Editing a helical minibinder against ureidoglycolate lyase

Target, ureidoglycolate lyase from Hyphomicrobiales: MDGKLIEIKPLESNKIAHLADVIELSDQPSFLINKGMCGRHHDLAKLEFTGKDARPIISIAESKFFELPWELNFMERHPLGSQAFIPTSDQPFLIVVAEDKNGSPDKPMAFITNGVQGINYHRNTWHGILYPLKLDQNFIIFDRDGAGSNLEEHFFENPYRLSLS

Starting binder, 88 residues: SMAERFEAVRRFLVALYFPLEDGGKAPFLRGLSEAERKELKRKTVRAANHRSKARSEYDPAEGRGLETPAFRAFAEAYAELLEALRRI

Here is the predicted structure of the unmutated complex.
Amino acid sequence: MDGKLIEIKPLESNKIAHLADVIELSDQPSFLINKGMCGRHHDLAKLEFTGKDARPIISIAESKFFELPWELNFMERHPLGSQAFIPTSDQPFLIVVAEDKNGSPDKPMAFITNGVQGINYHRNTWHGILYPLKLDQNFIIFDRDGAGSNLEEHFFENPYRLSLS
Amino acid sequence: SMAERFEAVRRFLVALYFPLEDGGKAPFLRGLSEAERKELKRKTVRAANHRSKARSEYDPAEGRGLETPAFRAFAEAYAELLEALRRI
Repeated sequence: MDGKLIEIKPLESNKIAHLADVIELSDQPSFLINKGMCGRHHDLAKLEFTGKDARPIISIAESKFFELPWELNFMERHPLGSQAFIPTSDQPFLIVVAEDKNGSPDKPMAFITNGVQGINYHRNTWHGILYPLKLDQNFIIFDRDGAGSNLEEHFFENPYRLSLS
Repeated sequence: SMAERFEAVRRFLVALYFPLEDGGKAPFLRGLSEAERKELKRKTVRAANHRSKARSEYDPAEGRGLETPAFRAFAEAYAELLEALRRI
């Protein structure tokens, strides 16, 4: 009963650092460029593109919003590459991730972004789909194209419910 | 064929998780008790998860074929699903 409800919490990078990189500005840039006119926040995401004919690609996702509470029926992961989603608006969206337990996702964790955060799922991280909340959102995607199977799905017999509290 | 079995499992998943566009249920779900639907869902999910493992391990470019443990587990799960459907 209570084990199927997942409370959505604010996204904090230290909570999921072993699963994903949160792409966001820090209080200070790593260094200045362009004679001080640009602060660079350097090297925010561990991108990985492996396997035969692997190459990085850039795509755009046009994602429909959804309403909470949401029924989480499955999660996915990409065994051959990382996958980054960069929002193109200041609207929040949901991040759902899980630890791996013997080749299947453990209990999911759900987070809401603050309007200025993107995400890079590390290679083989269990994650949910894109979850824009109040408005449809477009995302820039950096991920892998290449040979081999790069999608694994896990379907829950008893779905979880995602809810704000 | 294996491809046909993979597609059949996908179709059962869709039927179980999503109603038809008119709000009705797929024909093979009509008339089933709640217990029968839960059992069918359990077997379909089990087959789908083994399908996903088998598909992710299949790599003809690296010489991995249809004799993996994941394909054998899928075949068993699919056979159990077909047996459950036959009893309906």

The site centers on a target strand running from Glu152 to Phe155 and the loop that follows it. Binder helix 2 lies along this stretch: Ser52 and Asn49 hydrogen-bond to the backbone of target Glu153 and Phe155, Val45 and Ala48 pack against Phe155, and Arg42 rests on Glu157. Binder Lys53 forms a salt bridge with target Glu152 and a hydrogen bond to the Gly103 backbone, while sitting near the like charge of Arg77. From helix 1, Leu13 touches target Phe155, and Tyr17 meets Asn73 and the backbone of Phe156.

All structures and binding changes described here are computational predictions, and none has been checked by measurement. Each trial edits the working design, the best so far, and is compared with it.

Trial 1. With S56T in helix 2, the modelled interface improves. Binder Ser56 only grazes target Ser149, Leu151 and Glu152, whereas threonine packs against Glu152. The added methyl group probably gives this small polar residue enough bulk to rest on the start of the strand. S56T enters the working design.

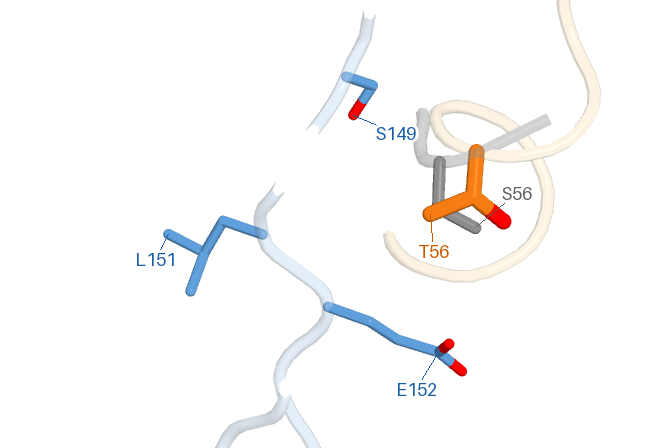
S56T beside target Ser149, Leu151 and Glu152, with the old side chain in gray, the new one in orange and target residues in blue. Each close-up shows one of several predicted models, with close polar atoms joined by dashes; the text goes by what most predictions agree on, which may be fewer bonds.

Trial 2. K43L, also in helix 2, leaves predicted binding essentially unchanged. Neither lysine nor leucine makes a lasting contact with the target, so trading a charge for a hydrophobic group has little to act on. Lys43 stays.

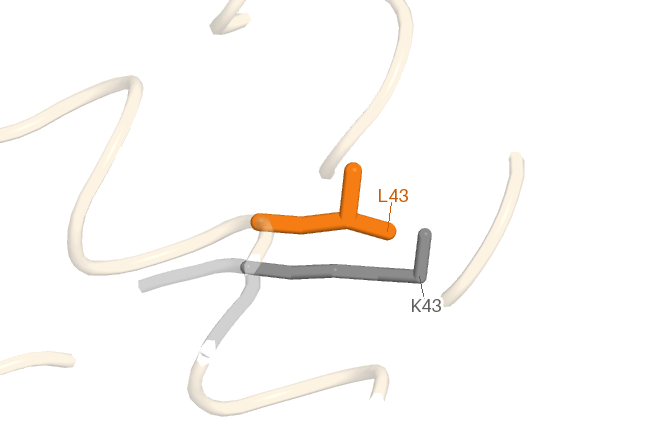
K43L, with no target residue near enough to draw.

Trial 3. K41L, R46E and N49Q together are predicted to weaken binding greatly, and the variant has no reliable docked position. Of these helix 2 residues, Lys41 only brushes target Pro159 and Arg46 has no regular partner, but Asn49 packs on His154 and Phe155 and hydrogen-bonds to the Phe155 backbone. Lengthening that amide could spoil the bond. The other edits also make the binder more negative beside an acidic strand, so the cause remains open. None is kept.

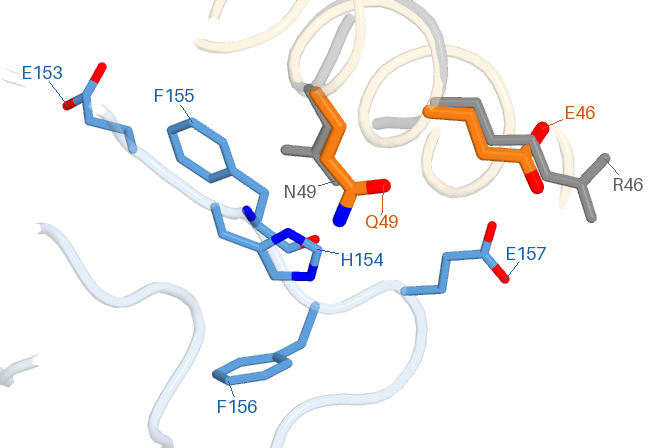
N49Q and R46E, laid onto the earlier design's pose, with target Glu153 through Glu157.

Trial 4. The variant carrying Y17V, A48I and N49R is expected to be a much weaker binder, and it cannot be placed on the target with confidence. Valine lacks the reach of binder Tyr17 toward target Asn73, isoleucine adds bulk where Ala48 meets Phe155, and arginine puts a long, charged chain in place of Asn49. Any of these could contribute, and all are dropped.

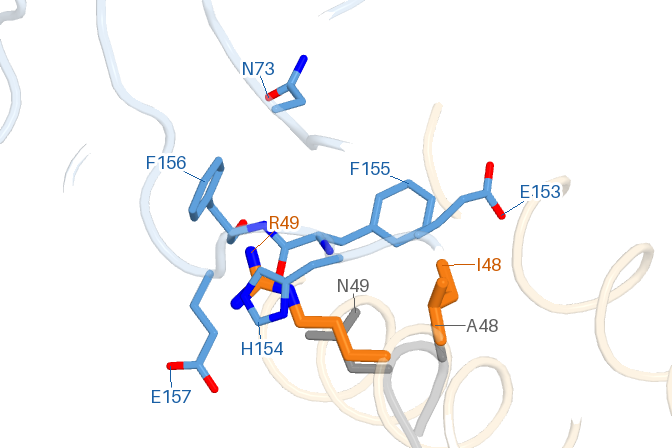
N49R and A48I, laid onto the earlier design's pose, with target Asn73 and Glu153 through Glu157.

Trial 5. N49E alone is computed to be highly unfavorable. No dependable pose remains, showing that one edit at this position can undo the modelled complex. Asparagine's short amide can both donate and accept hydrogen bonds at the backbone of target Phe155. Glutamate is longer, charged and unable to donate. Since the glutamine and arginine variants also fare poorly, a precise fit in length and bonding geometry is the likely requirement. Asn49 is retained.

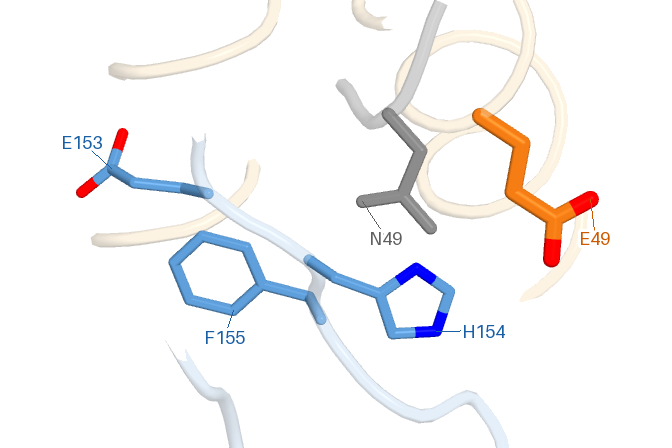
N49E with target Glu153, His154 and Phe155.

Trial 6. A79R in helix 3 makes no appreciable difference to the modelled interface. The position lies away from the target, and even the long arginine finds no steady partner there. The edit is not adopted.

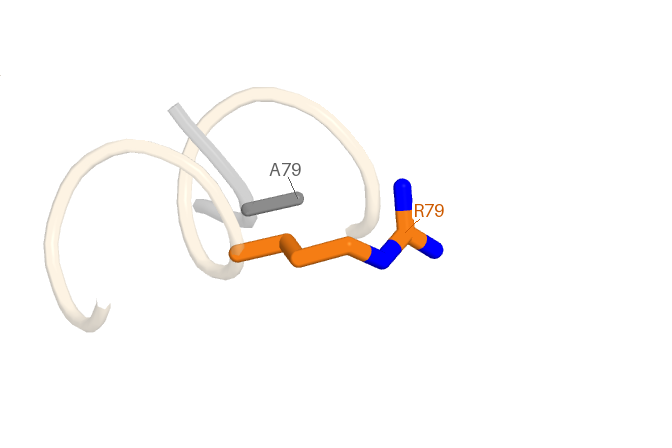
A79R, with no target residue within drawing range.

Trial 7. After R46K in helix 2, predicted binding is about the same. The positive charge is preserved, and neither side chain engages the target consistently. The working design keeps Arg46.

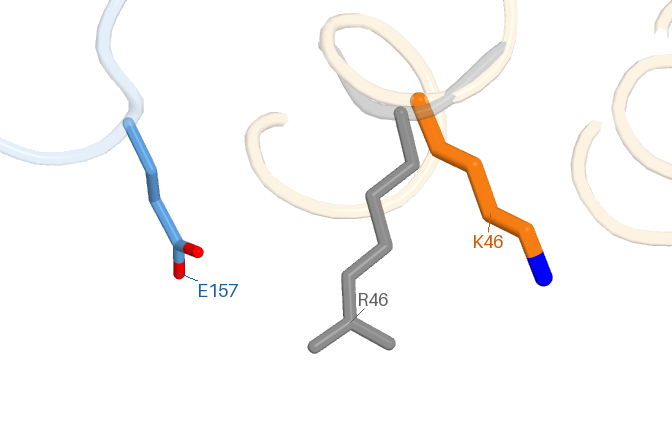
R46K and target Glu157.

Trial 8. A48V is computed to be neutral. Both alanine and valine pack against target Phe155 from helix 2, so there appears to be room for a slightly larger nonpolar group, though filling it brings no evident gain. Ala48 remains.

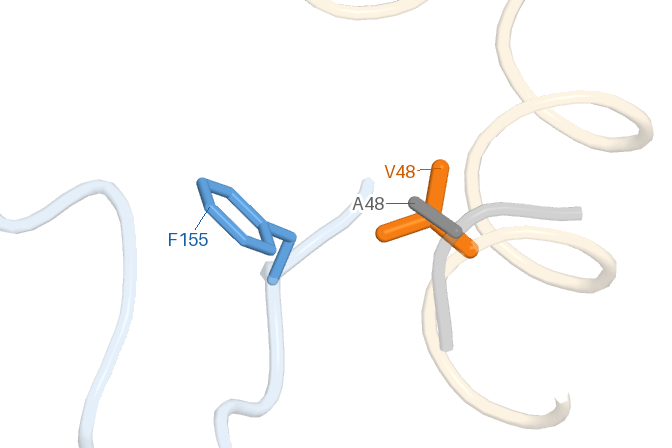
A48V next to target Phe155.

Trial 9. With V9I in helix 1 and Y78F and A79R in helix 3, the modelled interface improves greatly. None of these positions holds a contact with the target before or after, yet the interface rearranges. Binder Arg10 gains a salt bridge with target Glu153, and Tyr17 gains a hydrogen bond to the Asn73 backbone. Val14 now packs on Phe155, while Leu13 and Val45 lose that contact. Altered packing within the binder may present helix 1 differently. A79R alone was neutral, which points toward the other edits or the combination, but no single edit can be credited. All three are carried forward.

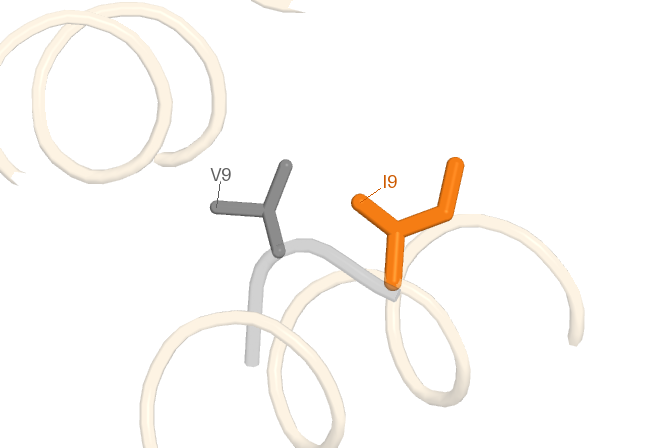
V9I, with the old binder laid onto the new pose and no target residue close enough to draw.

Trial 10. R51K in helix 2 is predicted to weaken binding. Binder Arg51 makes only glancing contact with target Glu153, and lysine loses even that. Arginine's longer reach and broader charged group may suit this acidic neighbor better, although so light a contact explains the result only partly. Arg51 stays.

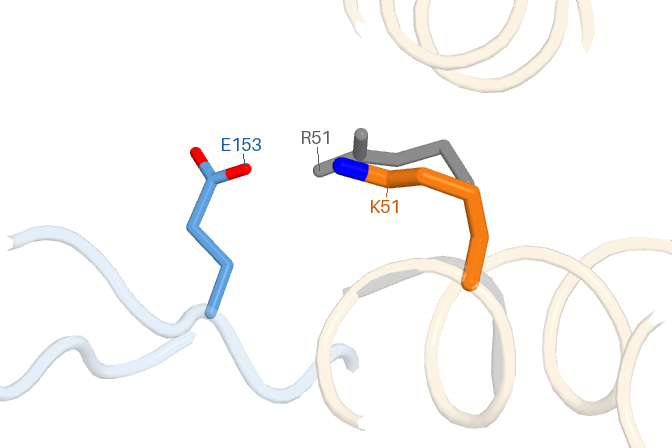
R51K near target Glu153.

Trial 11. R55L yields a design expected to bind about as well as the working design. In helix 2, Arg55 packs against the target loop at Ser149, which the shorter leucine scarcely reaches. This peripheral contact seems to contribute little, and the edit is set aside.

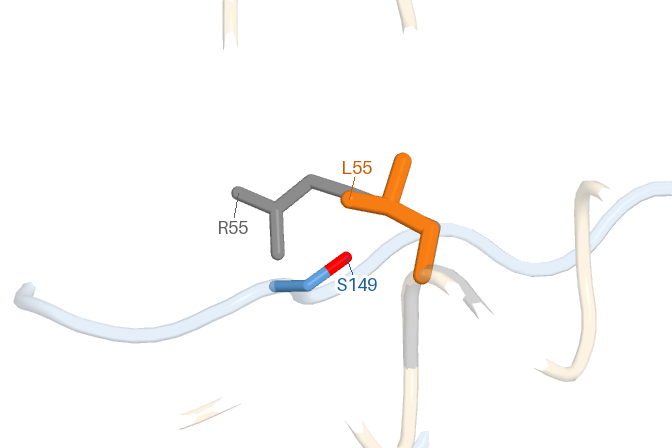
R55L with target Ser149.

Trial 12. Y17W, E21I and K41T together leave the modelled interface about level. Tryptophan keeps Tyr17's packing on target Asn73 and Phe155 and its bond to the Phe156 backbone, but loses the hydrogen bonds to Asn73. Binder Phe18 also loses contact with Asn73, and Thr41 packs on Glu157 without the backbone bond that Lys41 makes there. Meanwhile, isoleucine at 21 in helix 1 removes a negative charge near target Glu71, keeps the contact with Pro159 and adds one with Asn73. Gains and losses may be cancelling. The working design is unchanged.

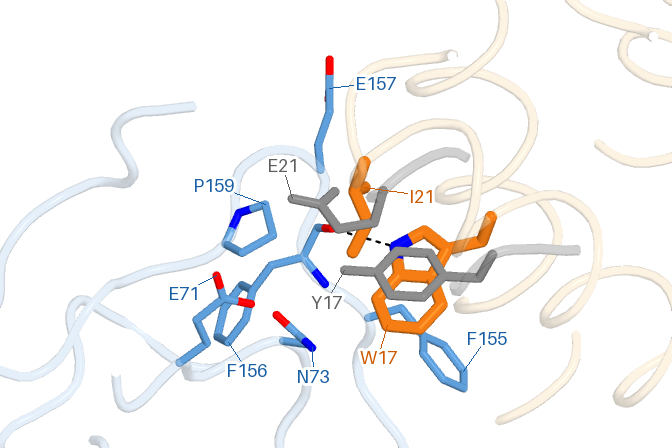
Y17W and E21I with target Glu71, Asn73, Phe155, Phe156, Glu157 and Pro159.

Trial 13. Under Y17F, N49Y and R51N, the modelled interface deteriorates sharply. The binder shifts on the target. Phenylalanine at 17 packs on target Asn73, Phe74 and Phe155 but has no hydroxyl for tyrosine's hydrogen bonds. Tyr49 lies against Phe156 and Glu157 without the bond to the Phe155 backbone, and Asn51 does not reach Glu153. Binder Lys41 trades its backbone bond at Glu157 for a salt bridge with Glu71, and Glu21 moves from Pro159 to Trp70. The new contacts apparently cannot replace the lost backbone bonds, though the edits' effects are not separable. All are discarded.

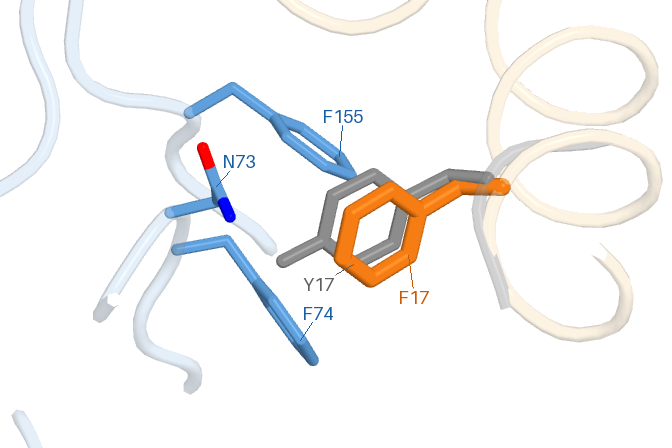
Y17F, with the old binder laid onto the new pose, beside target Asn73, Phe74 and Phe155.

Trial 14. Y17W by itself is computed to be unfavorable. The larger ring still packs on target Asn73 and Phe155, but makes none of tyrosine's hydrogen bonds. Binder Val14, Phe18 and Glu21 lose their packing on Phe155, Asn73 and Pro159, respectively, while Val45 regains Phe155. Tyrosine probably suits this spot because it combines a ring of the right size with a well-placed hydroxyl. The result also suggests that the accompanying edits in trial 12 offset a cost from tryptophan. Tyr17 is kept.

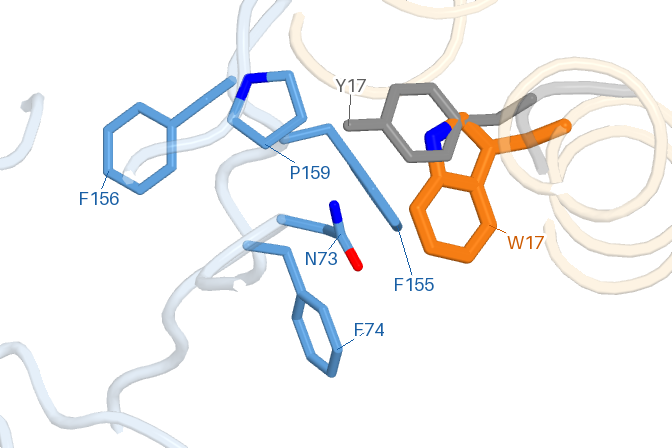
Y17W with target Asn73, Phe74, Phe155, Phe156 and Pro159.

Trial 15. E21L is predicted to strengthen binding. Binder Glu21 packs on target Pro159 but brings its charge close to Glu71. Leucine removes that likely repulsion, offers a nonpolar surface to the proline ring and also reaches Asn73, much as isoleucine does in trial 12. Binder Tyr17 gives up its bond to the Asn73 side chain while keeping its backbone bonds. E21L joins the working design.

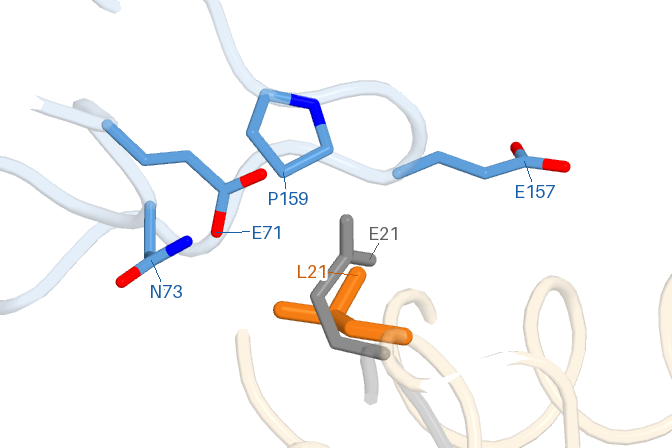
E21L with target Glu71, Asn73, Glu157 and Pro159.

Trial 16. For R42Q in helix 2, computed binding holds steady. Glutamine preserves the packing on target Glu157 and adds a hydrogen bond to it. That bond may merely make up for the loss of a positive charge near the glutamate. Arg42 stays.

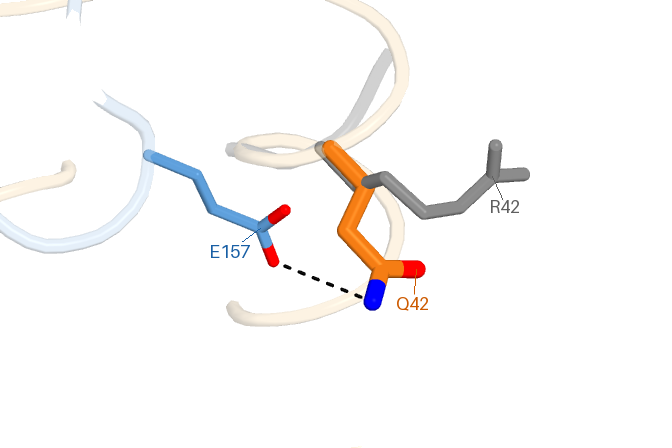
R42Q beside target Glu157.

Trial 17. T56V has no clear effect on predicted binding. Valine packs on target Glu152 as threonine does and also touches Pro79. The two side chains have nearly the same shape, suggesting that the advantage over serine comes from branched bulk and does not depend on the hydroxyl. Thr56 is retained.

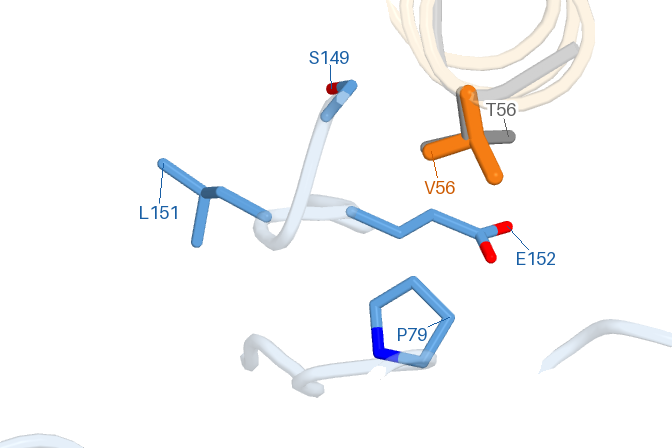
T56V with target Pro79, Ser149, Leu151 and Glu152.

The best design overall is the one from trial 15, carrying V9I, E21L, S56T, Y78F and A79R. Its interface is modelled with confidence, and it is expected to be a much stronger binder than the starting design.

Final binder: SMAERFEAIRRFLVALYFPLLDGGKAPFLRGLSEAERKELKRKTVRAANHRSKARTEYDPAEGRGLETPAFRAFAEAFRELLEALRRI

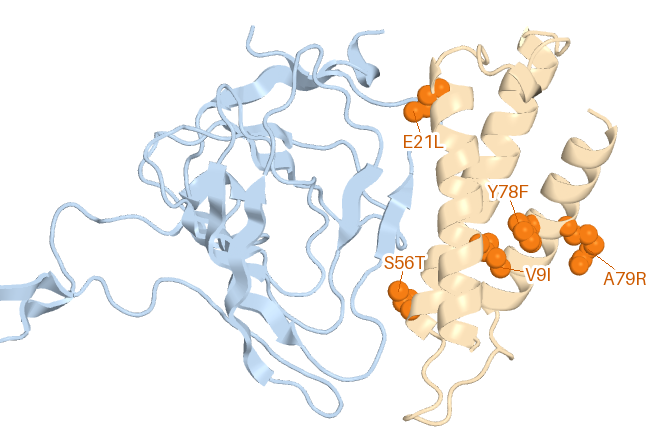
The final complex, with the target in pale blue, the binder in pale orange and side chains that differ from the start as orange spheres.

Against this target, the predictions favor a binder that hydrogen-bonds to the exposed backbone from Glu153 to Glu157 and surrounds Phe155 with nonpolar groups. Binder Asn49 and Tyr17 appear central: the first supplies a short amide at the Phe155 backbone, the second a ring on Phe155 and a hydroxyl near the Asn73 and Phe156 backbone. Binder Ser52 and Lys41 add backbone bonds, while Val14 and a small residue at 48 cover the Phe155 ring. Positive side chains at binder positions 10 and 53 pair with target Glu153 and Glu152, though neither was edited, and arginine is preferred to lysine at 51.

At the edges, the models favor leucine at binder position 21, against target Asn73 and Pro159, and a small branched residue at 56, against Glu152. Ile9, Phe78 and Arg79 are favored as a set despite lying outside the interface, while the single edits tried at 42, 43, 46 and 55 make little difference. The predictions argue against longer or charged replacements for Asn49, giving up Tyr17's hydrogen bonds for extra ring surface, and placing an acidic side chain near target Glu71.